# Antibody Fv mutations against a DUF6894 domain-containing protein

Target, a DUF6894 domain-containing protein: MPRFFFHIRTRDGQLLKDPEGQECANLQVVEDDAMASAKEILAEGLLAGKPLLTGNSFEIFDERDVLVLEFPFSRAAEKPGARP

Starting Fv, each chain numbered sequentially: VH: EVQLVQSGAEVKKPGESLKISCKGSGYIFFARGIGWVRQMPGKGLEWMGIIGMLDNDARYSPSFQGQVTISADKSITTAYLQWSSLKASDTAMYYCARLPLLQGVGRAYWGQGTLVTVSS VL: DIVMTQTPLSSPVTLGQPASISCRSSQSLVNSDGDTTLSWLQQRPGQPPRLLIYKVSNRASGVPDRFSGSGAGTDFTLKISRVEAEDVGVYYCMQLLEQTFTFGGGTKVEIK

Predicted structure:
Amino acid sequence: MPRFFFHIRTRDGQLLKDPEGQECANLQVVEDDAMASAKEILAEGLLAGKPLLTGNSFEIFDERDVLVLEFPFSRAAEKPGARP
Amino acid sequence: EVQLVQSGAEVKKPGESLKISCKGSGYIFFARGIGWVRQMPGKGLEWMGIIGMLDNDARYSPSFQGQVTISADKSITTAYLQWSSLKASDTAMYYCARLPLLQGVGRAYWGQGTLVTVSS
Amino acid sequence: DIVMTQTPLSSPVTLGQPASISCRSSQSLVNSDGDTTLSWLQQRPGQPPRLLIYKVSNRASGVPDRFSGSGAGTDFTLKISRVEAEDVGVYYCMQLLEQTFTFGGGTKVEIK
Repeated sequence: MPRFFFHIRTRDGQLLKDPEGQECANLQVVEDDAMASAKEILAEGLLAGKPLLTGNSFEIFDERDVLVLEFPFSRAAEKPGARP
Repeated sequence: EVQLVQSGAEVKKPGESLKISCKGSGYIFFARGIGWVRQMPGKGLEWMGIIGMLDNDARYSPSFQGQVTISADKSITTAYLQWSSLKASDTAMYYCARLPLLQGVGRAYWGQGTLVTVSS
Repeated sequence: DIVMTQTPLSSPVTLGQPASISCRSSQSLVNSDGDTTLSWLQQRPGQPPRLLIYKVSNRASGVPDRFSGSGAGTDFTLKISRVEAEDVGVYYCMQLLEQTFTFGGGTKVEIK
């Protein structure tokens, strides 16, 4: 199964590398995992009393070190689908 | 699958230093907080503190402030708990954990525990 | 500096009978979002703790429906409707408010 590395680009331009990576069947799974992870990071930041981390993004690379997805954390701060 | 794997049991003497580890895998580890919990023999659970991996900021419960150091090495997805000078009263089981915070997800992950014995 | 007080300290129970564990906090556990951050943990002998209940009354994944949580403000209860042999262990309430976690002292459930 392909392995993808979920690096974090901080708002000040630093790249925090993912040393382990994750196996994902396809890019849809990669995007779903990025959304779920970003939501948890943002929630943890609020709990810890830190500013919102929405200025950060994932930069996701394959095993050949090719960027395959850029995922801004701000997408995870948007409201999920509306409820009546 | 998410796993937290801790270093093995330790037998130490008072005054010695110690650093125990908790390695996370199976998720984006360095973006998540890892907490430490002490359980003295026959006693209950005590929260020691947490390290936020993204900001590398450790926060301690008041009764552990200045008593231990919580740190992390993001390059190997590992959190650490360390003492500069052990006391016999540090004899306990130590767990690392990622607990459900504000997400409302009801999932918690615990390490298997590291038994630390400090005796003459 | 929130204190969590559990009663009883020990709860010997006949198999198949209910058990009830109380947890009282020294202050309200309602956070700024209106959520009540009270959880229950189970620790079986020789094992790490596991999450049973979060946000007062929500069962964690894989927890049998004989476990239920209730309460509001400062007073909370964990109930086991029919105690089984595998329910032996120590139960802890746990709070998270603001940036701290606090555990109750624990309640030992045992079969008599």

All structures and binding effects described here were computed, and none was measured.

## Heavy-chain arginine 59 to isoleucine

The starting Fv, the first baseline, had no reliable placement on the target, so Arg59 in CDR-H2 had no assignable contacts. Isoleucine left predicted affinity about the same and the placement unresolved, and was not kept.

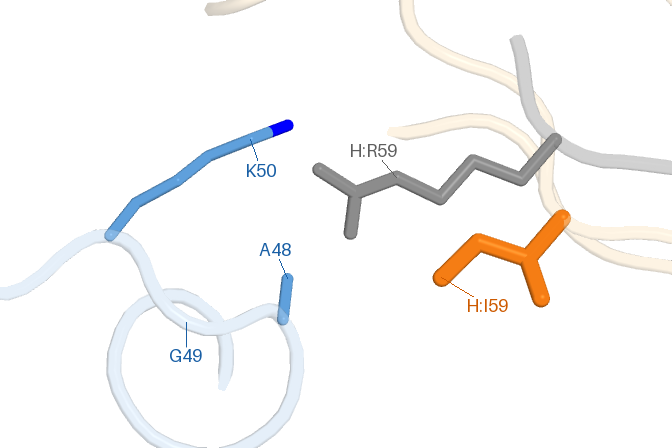
Heavy-chain arginine 59 (gray) to isoleucine (orange), with target Ala48, Gly49 and Lys50 (blue). Dashes in these pictures mark polar contacts in a single prediction; the description keeps to bonds found in a majority of the models.

## Light-chain glutamine 99 to tryptophan

Gln99 in CDR-L3 likewise had no known partners. The tryptophan mutant was predicted to bind much like the baseline, which stayed. The large aromatic ring brought no defined binding mode.

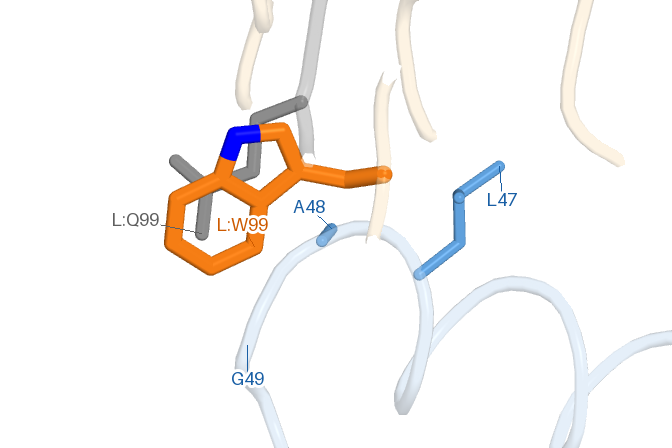
Light-chain glutamine 99 to tryptophan, with target Leu47, Ala48 and Gly49.

## Heavy-chain aspartate 57 to isoleucine

This mutation made an acidic CDR-H2 position, its contacts undetermined, hydrophobic. The modelled interaction was essentially unchanged. Docking remained uncertain, and Asp57 was retained.

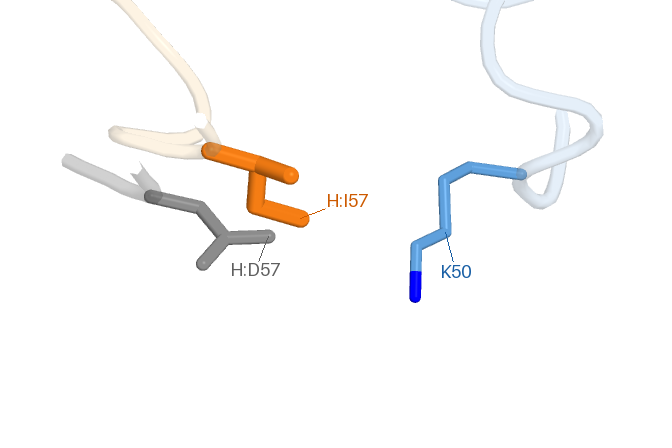
Heavy-chain aspartate 57 to isoleucine, with target Lys50.

## Heavy-chain isoleucine 50 to asparagine and leucine 54 to lysine

Two hydrophobic CDR-H2 residues without established contacts became polar and charged, respectively. The pair was predicted to impair binding and was dropped. Losing hydrophobic surface may have mattered, but no dependable structure supported this, and neither mutation was tried alone.

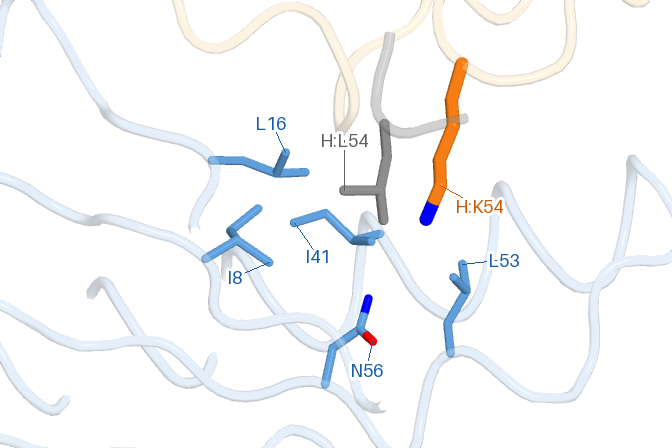
Heavy-chain leucine 54 to lysine, with target Ile8, Leu16, Ile41 and Leu53.

## Light-chain glutamate 98 to aspartate

Glu98 in CDR-L3, its partners also unknown, was shortened without changing its charge. Predicted affinity held roughly steady. The Fv still lacked a clear orientation, and the baseline stood.

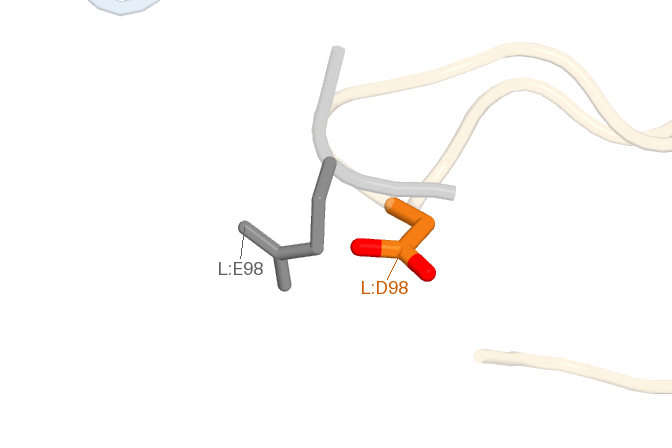
Light-chain glutamate 98 to aspartate, with no target residue near enough to show.

## Heavy-chain glycine 33 to lysine

Gly33 in CDR-H1, not yet placed against the target, received a long, positive side chain. The mutant was expected to be neither a stronger nor a weaker binder. Its contacts remained unresolved, and it was set aside.

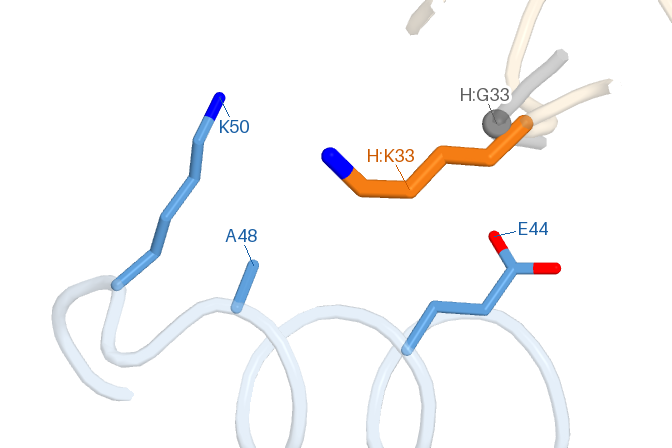
Heavy-chain glycine 33 to lysine, with target Glu44, Ala48 and Lys50.

## Heavy-chain leucine 101 to phenylalanine

Leu101 in CDR-H3 had no defined contacts. With phenylalanine, predicted affinity rose, and this mutant became the baseline. The Fv now had a credible placement, with Phe101 resting against target Glu44 and Leu47. The broader ring probably covered this helical surface better than leucine had.

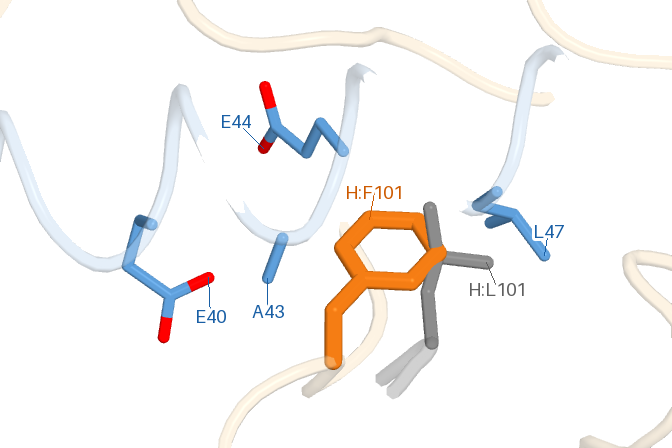
Heavy-chain leucine 101 to phenylalanine, with target Glu40, Ala43, Glu44 and Leu47.

## Light-chain glutamine 99 to asparagine

Gln99 grazed target Leu47 and Gly49. Shortening it made little difference to predicted binding, so glutamine stayed. Asn99 brushed only Leu47, suggesting that the faint Gly49 contact contributed little.

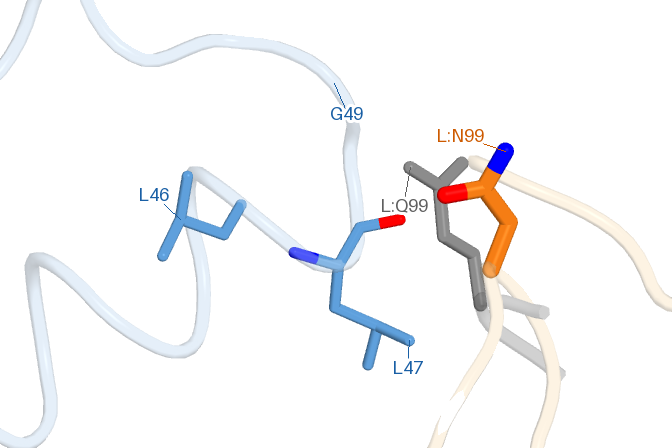
Light-chain glutamine 99 to asparagine, with target Leu46, Leu47 and Gly49.

## Heavy-chain phenylalanine 29 to aspartate and phenylalanine 30 to tyrosine

In CDR-H1, Phe29 made no consistent target contact, while Phe30 lay against target Ile8, Leu16, Lys17 and Asp18. The mutant was predicted to bind far worse and was discarded. It could no longer be placed reliably. Asp29 may have removed the loop's internal support, or the Tyr30 hydroxyl may have fitted poorly; the effects were not separated.

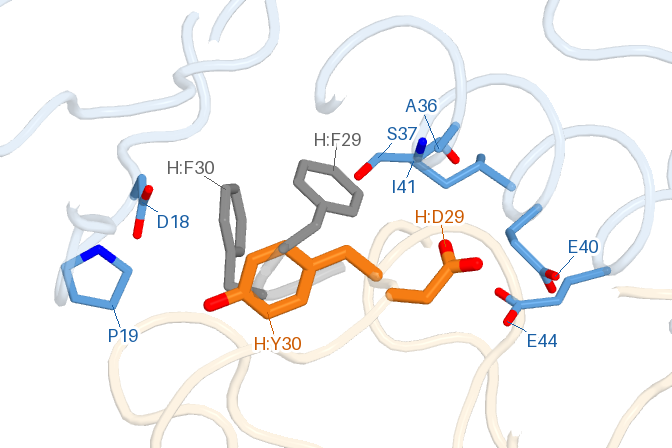
Heavy-chain phenylalanine 29 to aspartate and phenylalanine 30 to tyrosine, overlaid on the baseline pose, with target Asp18, Pro19, Glu40 and Ile41.

## Heavy-chain phenylalanine 30 to isoleucine

Phe30, touching target Ile8, Leu16, Lys17 and Asp18, was next mutated alone. The modelled interaction got much stronger, and Ile30 was carried forward. It touched the same residues, while heavy-chain Ile28 gained contact with target Phe58 and heavy-chain Asp55 with target Lys50. Heavy-chain Arg32 lost its packing against target Glu44. The smaller, branched side chain plausibly let the loop settle closer to the target's hydrophobic strand residues.

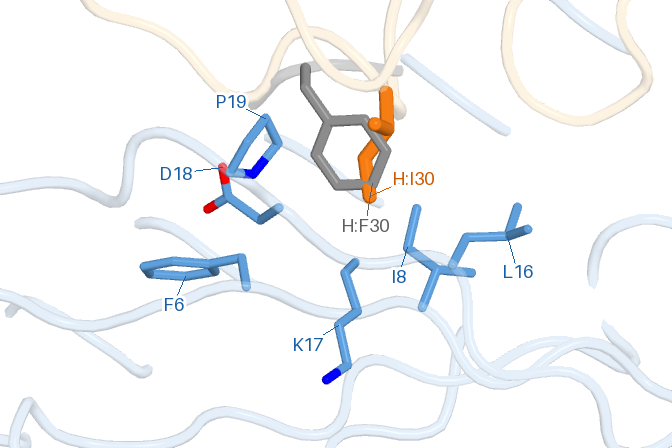
Heavy-chain phenylalanine 30 to isoleucine, with target Phe6, Ile8, Leu16, Lys17 and Asp18.

## Heavy-chain alanine 58 to isoleucine

Ala58 in CDR-H2 had no lasting contact with the target. Isoleucine was predicted to improve binding and joined the baseline. It made no lasting contact either, but heavy-chain Gln103 now met target Ala43, and heavy-chain Gly33 lost a backbone hydrogen bond to target Glu44. The benefit was presumably indirect, and the contacts did not clearly explain it.

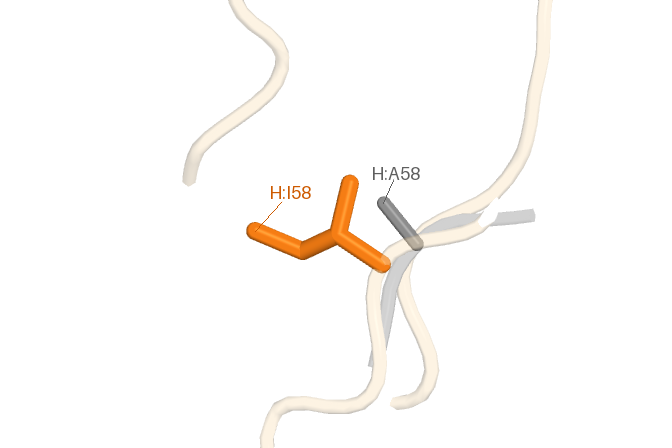
Heavy-chain alanine 58 to isoleucine, with no target residue near enough to show.

## Heavy-chain arginine 32 to asparagine and arginine 98 to glutamine

Arg32 in CDR-H1 formed salt bridges with target Glu40 and Glu44, and Arg98 in CDR-H3 just reached Glu40. Predicted affinity hardly moved, and both arginines stayed. Neither replacement engaged the target, and packing was lost between heavy-chain Asp55 and target Lys50 and between heavy-chain Leu102 and target Leu47. A new salt bridge from heavy-chain Arg107 to target Glu40 may have compensated.

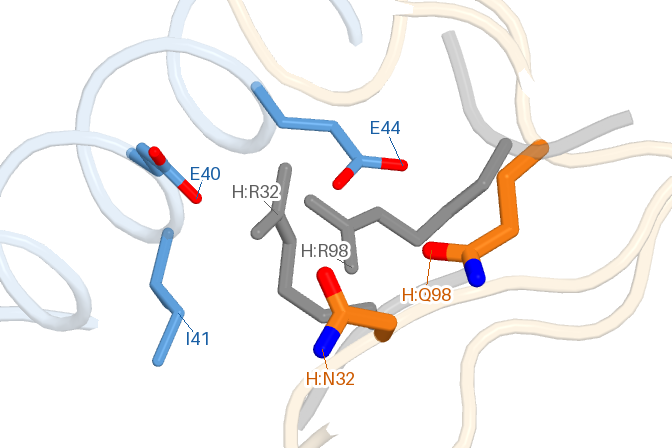
Heavy-chain arginine 32 to asparagine and arginine 98 to glutamine, with target Glu40, Ile41 and Glu44.

## Heavy-chain glycine 26 to alanine

The backbone of Gly26 in CDR-H1 hydrogen-bonded to target Glu20. The alanine mutant was expected to be a far weaker binder and was rejected. Its position on the target became uncertain. Glycine allows backbone angles that alanine disfavors, so the added methyl may have distorted the loop.

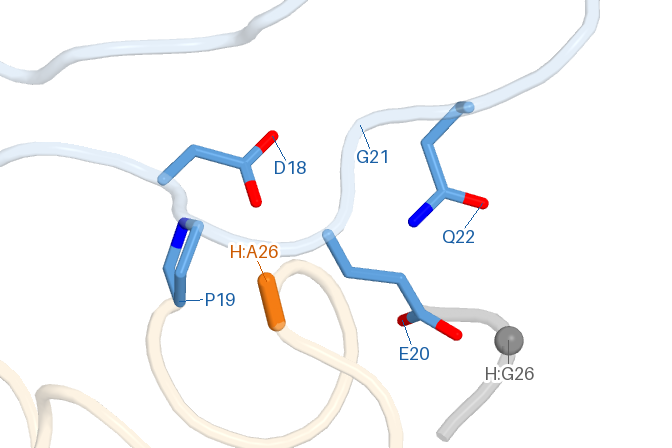
Heavy-chain glycine 26 to alanine, overlaid on the baseline pose, with target Asp18 through Gln22.

## Heavy-chain glycine 33 to serine and proline 100 to serine

Gly33 lightly touched target Glu44, and Pro100 in CDR-H3 had no persistent target partner. This mutant was predicted to bind better, and both serines were kept. Ser33 still only skimmed Glu44, whereas Ser100 pressed against it and formed a hydrogen bond. A hydroxyl suits a carboxylate, so that bond may explain the gain, although neither mutation was isolated.

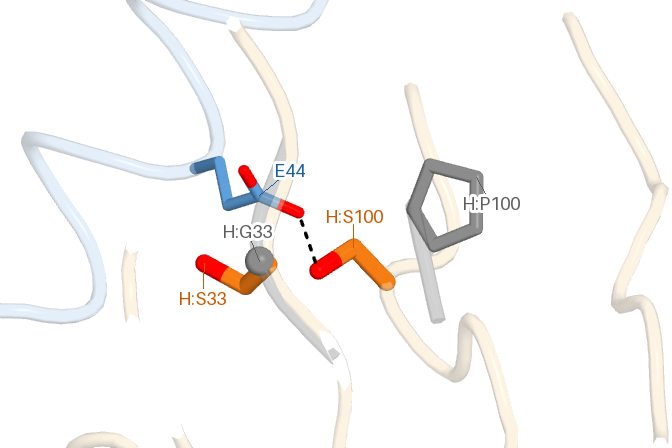
Heavy-chain glycine 33 to serine and proline 100 to serine, with target Glu44.

## Light-chain aspartate 35 to asparagine

Asp35 in CDR-L1 made no regular target contact. Removing its charge left the modelled interaction much as before, and the baseline stood. Asn35 also stayed clear of the target, probably too distant to matter.

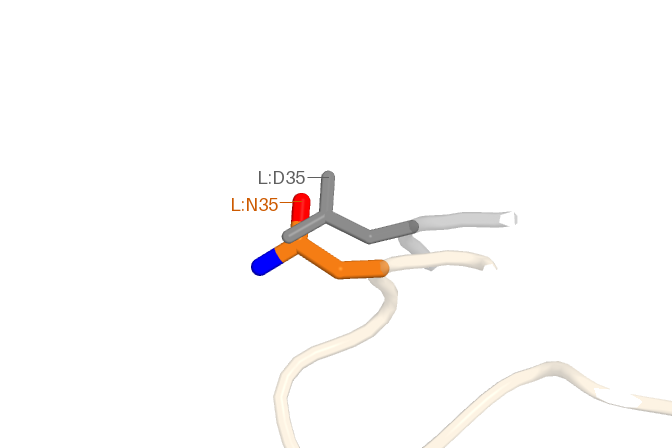
Light-chain aspartate 35 to asparagine, with no target residue near enough to show.

## The resulting design

The best design carried five heavy-chain mutations: phenylalanine 30 to isoleucine, glycine 33 to serine, alanine 58 to isoleucine, proline 100 to serine and leucine 101 to phenylalanine. It was predicted to bind far better than the start, with a well-defined interface.

Its sequence: VH: EVQLVQSGAEVKKPGESLKISCKGSGYIFIARSIGWVRQMPGKGLEWMGIIGMLDNDIRYSPSFQGQVTISADKSITTAYLQWSSLKASDTAMYYCARLSFLQGVGRAYWGQGTLVTVSS VL: DIVMTQTPLSSPVTLGQPASISCRSSQSLVNSDGDTTLSWLQQRPGQPPRLLIYKVSNRASGVPDRFSGSGAGTDFTLKISRVEAEDVGVYYCMQLLEQTFTFGGGTKVEIK

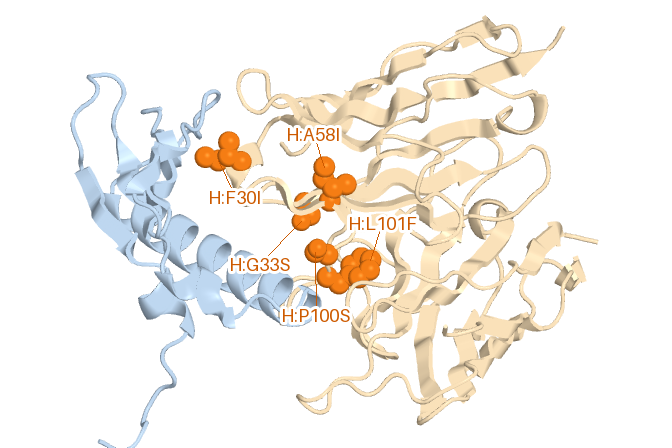
The final complex, with the target pale blue, the Fv pale orange and mutated side chains as orange spheres.

## What the predictions favored

The predictions favored an interface carried by the heavy chain, with aliphatic side chains over the target's hydrophobic residues. Heavy-chain Ile28 covered target Phe6 and Phe58, heavy-chain Ile30 met target Ile8 and Leu16 through Asp18, and heavy-chain Leu54 met target Ile8 and Leu53. Heavy-chain Gly26 and Tyr27 added backbone hydrogen bonds to target Glu20 and Gln22.

Charged target residues had complementary partners. Heavy-chain Arg32, though apparently replaceable, bridged target Glu40 and Glu44, and heavy-chain Ser100 hydrogen-bonded to Glu44. Heavy-chain Asp55 and Asp57 paired with target Lys50. Aromatic Phe101 and branched Ile58 in the heavy chain were also favored, although neither was among the final design's main contacts.

The light-chain mutations changed little. In the heavy chain, the predictions argued against alanine at 26, Asp29 combined with Tyr30, and Asn50 combined with Lys54.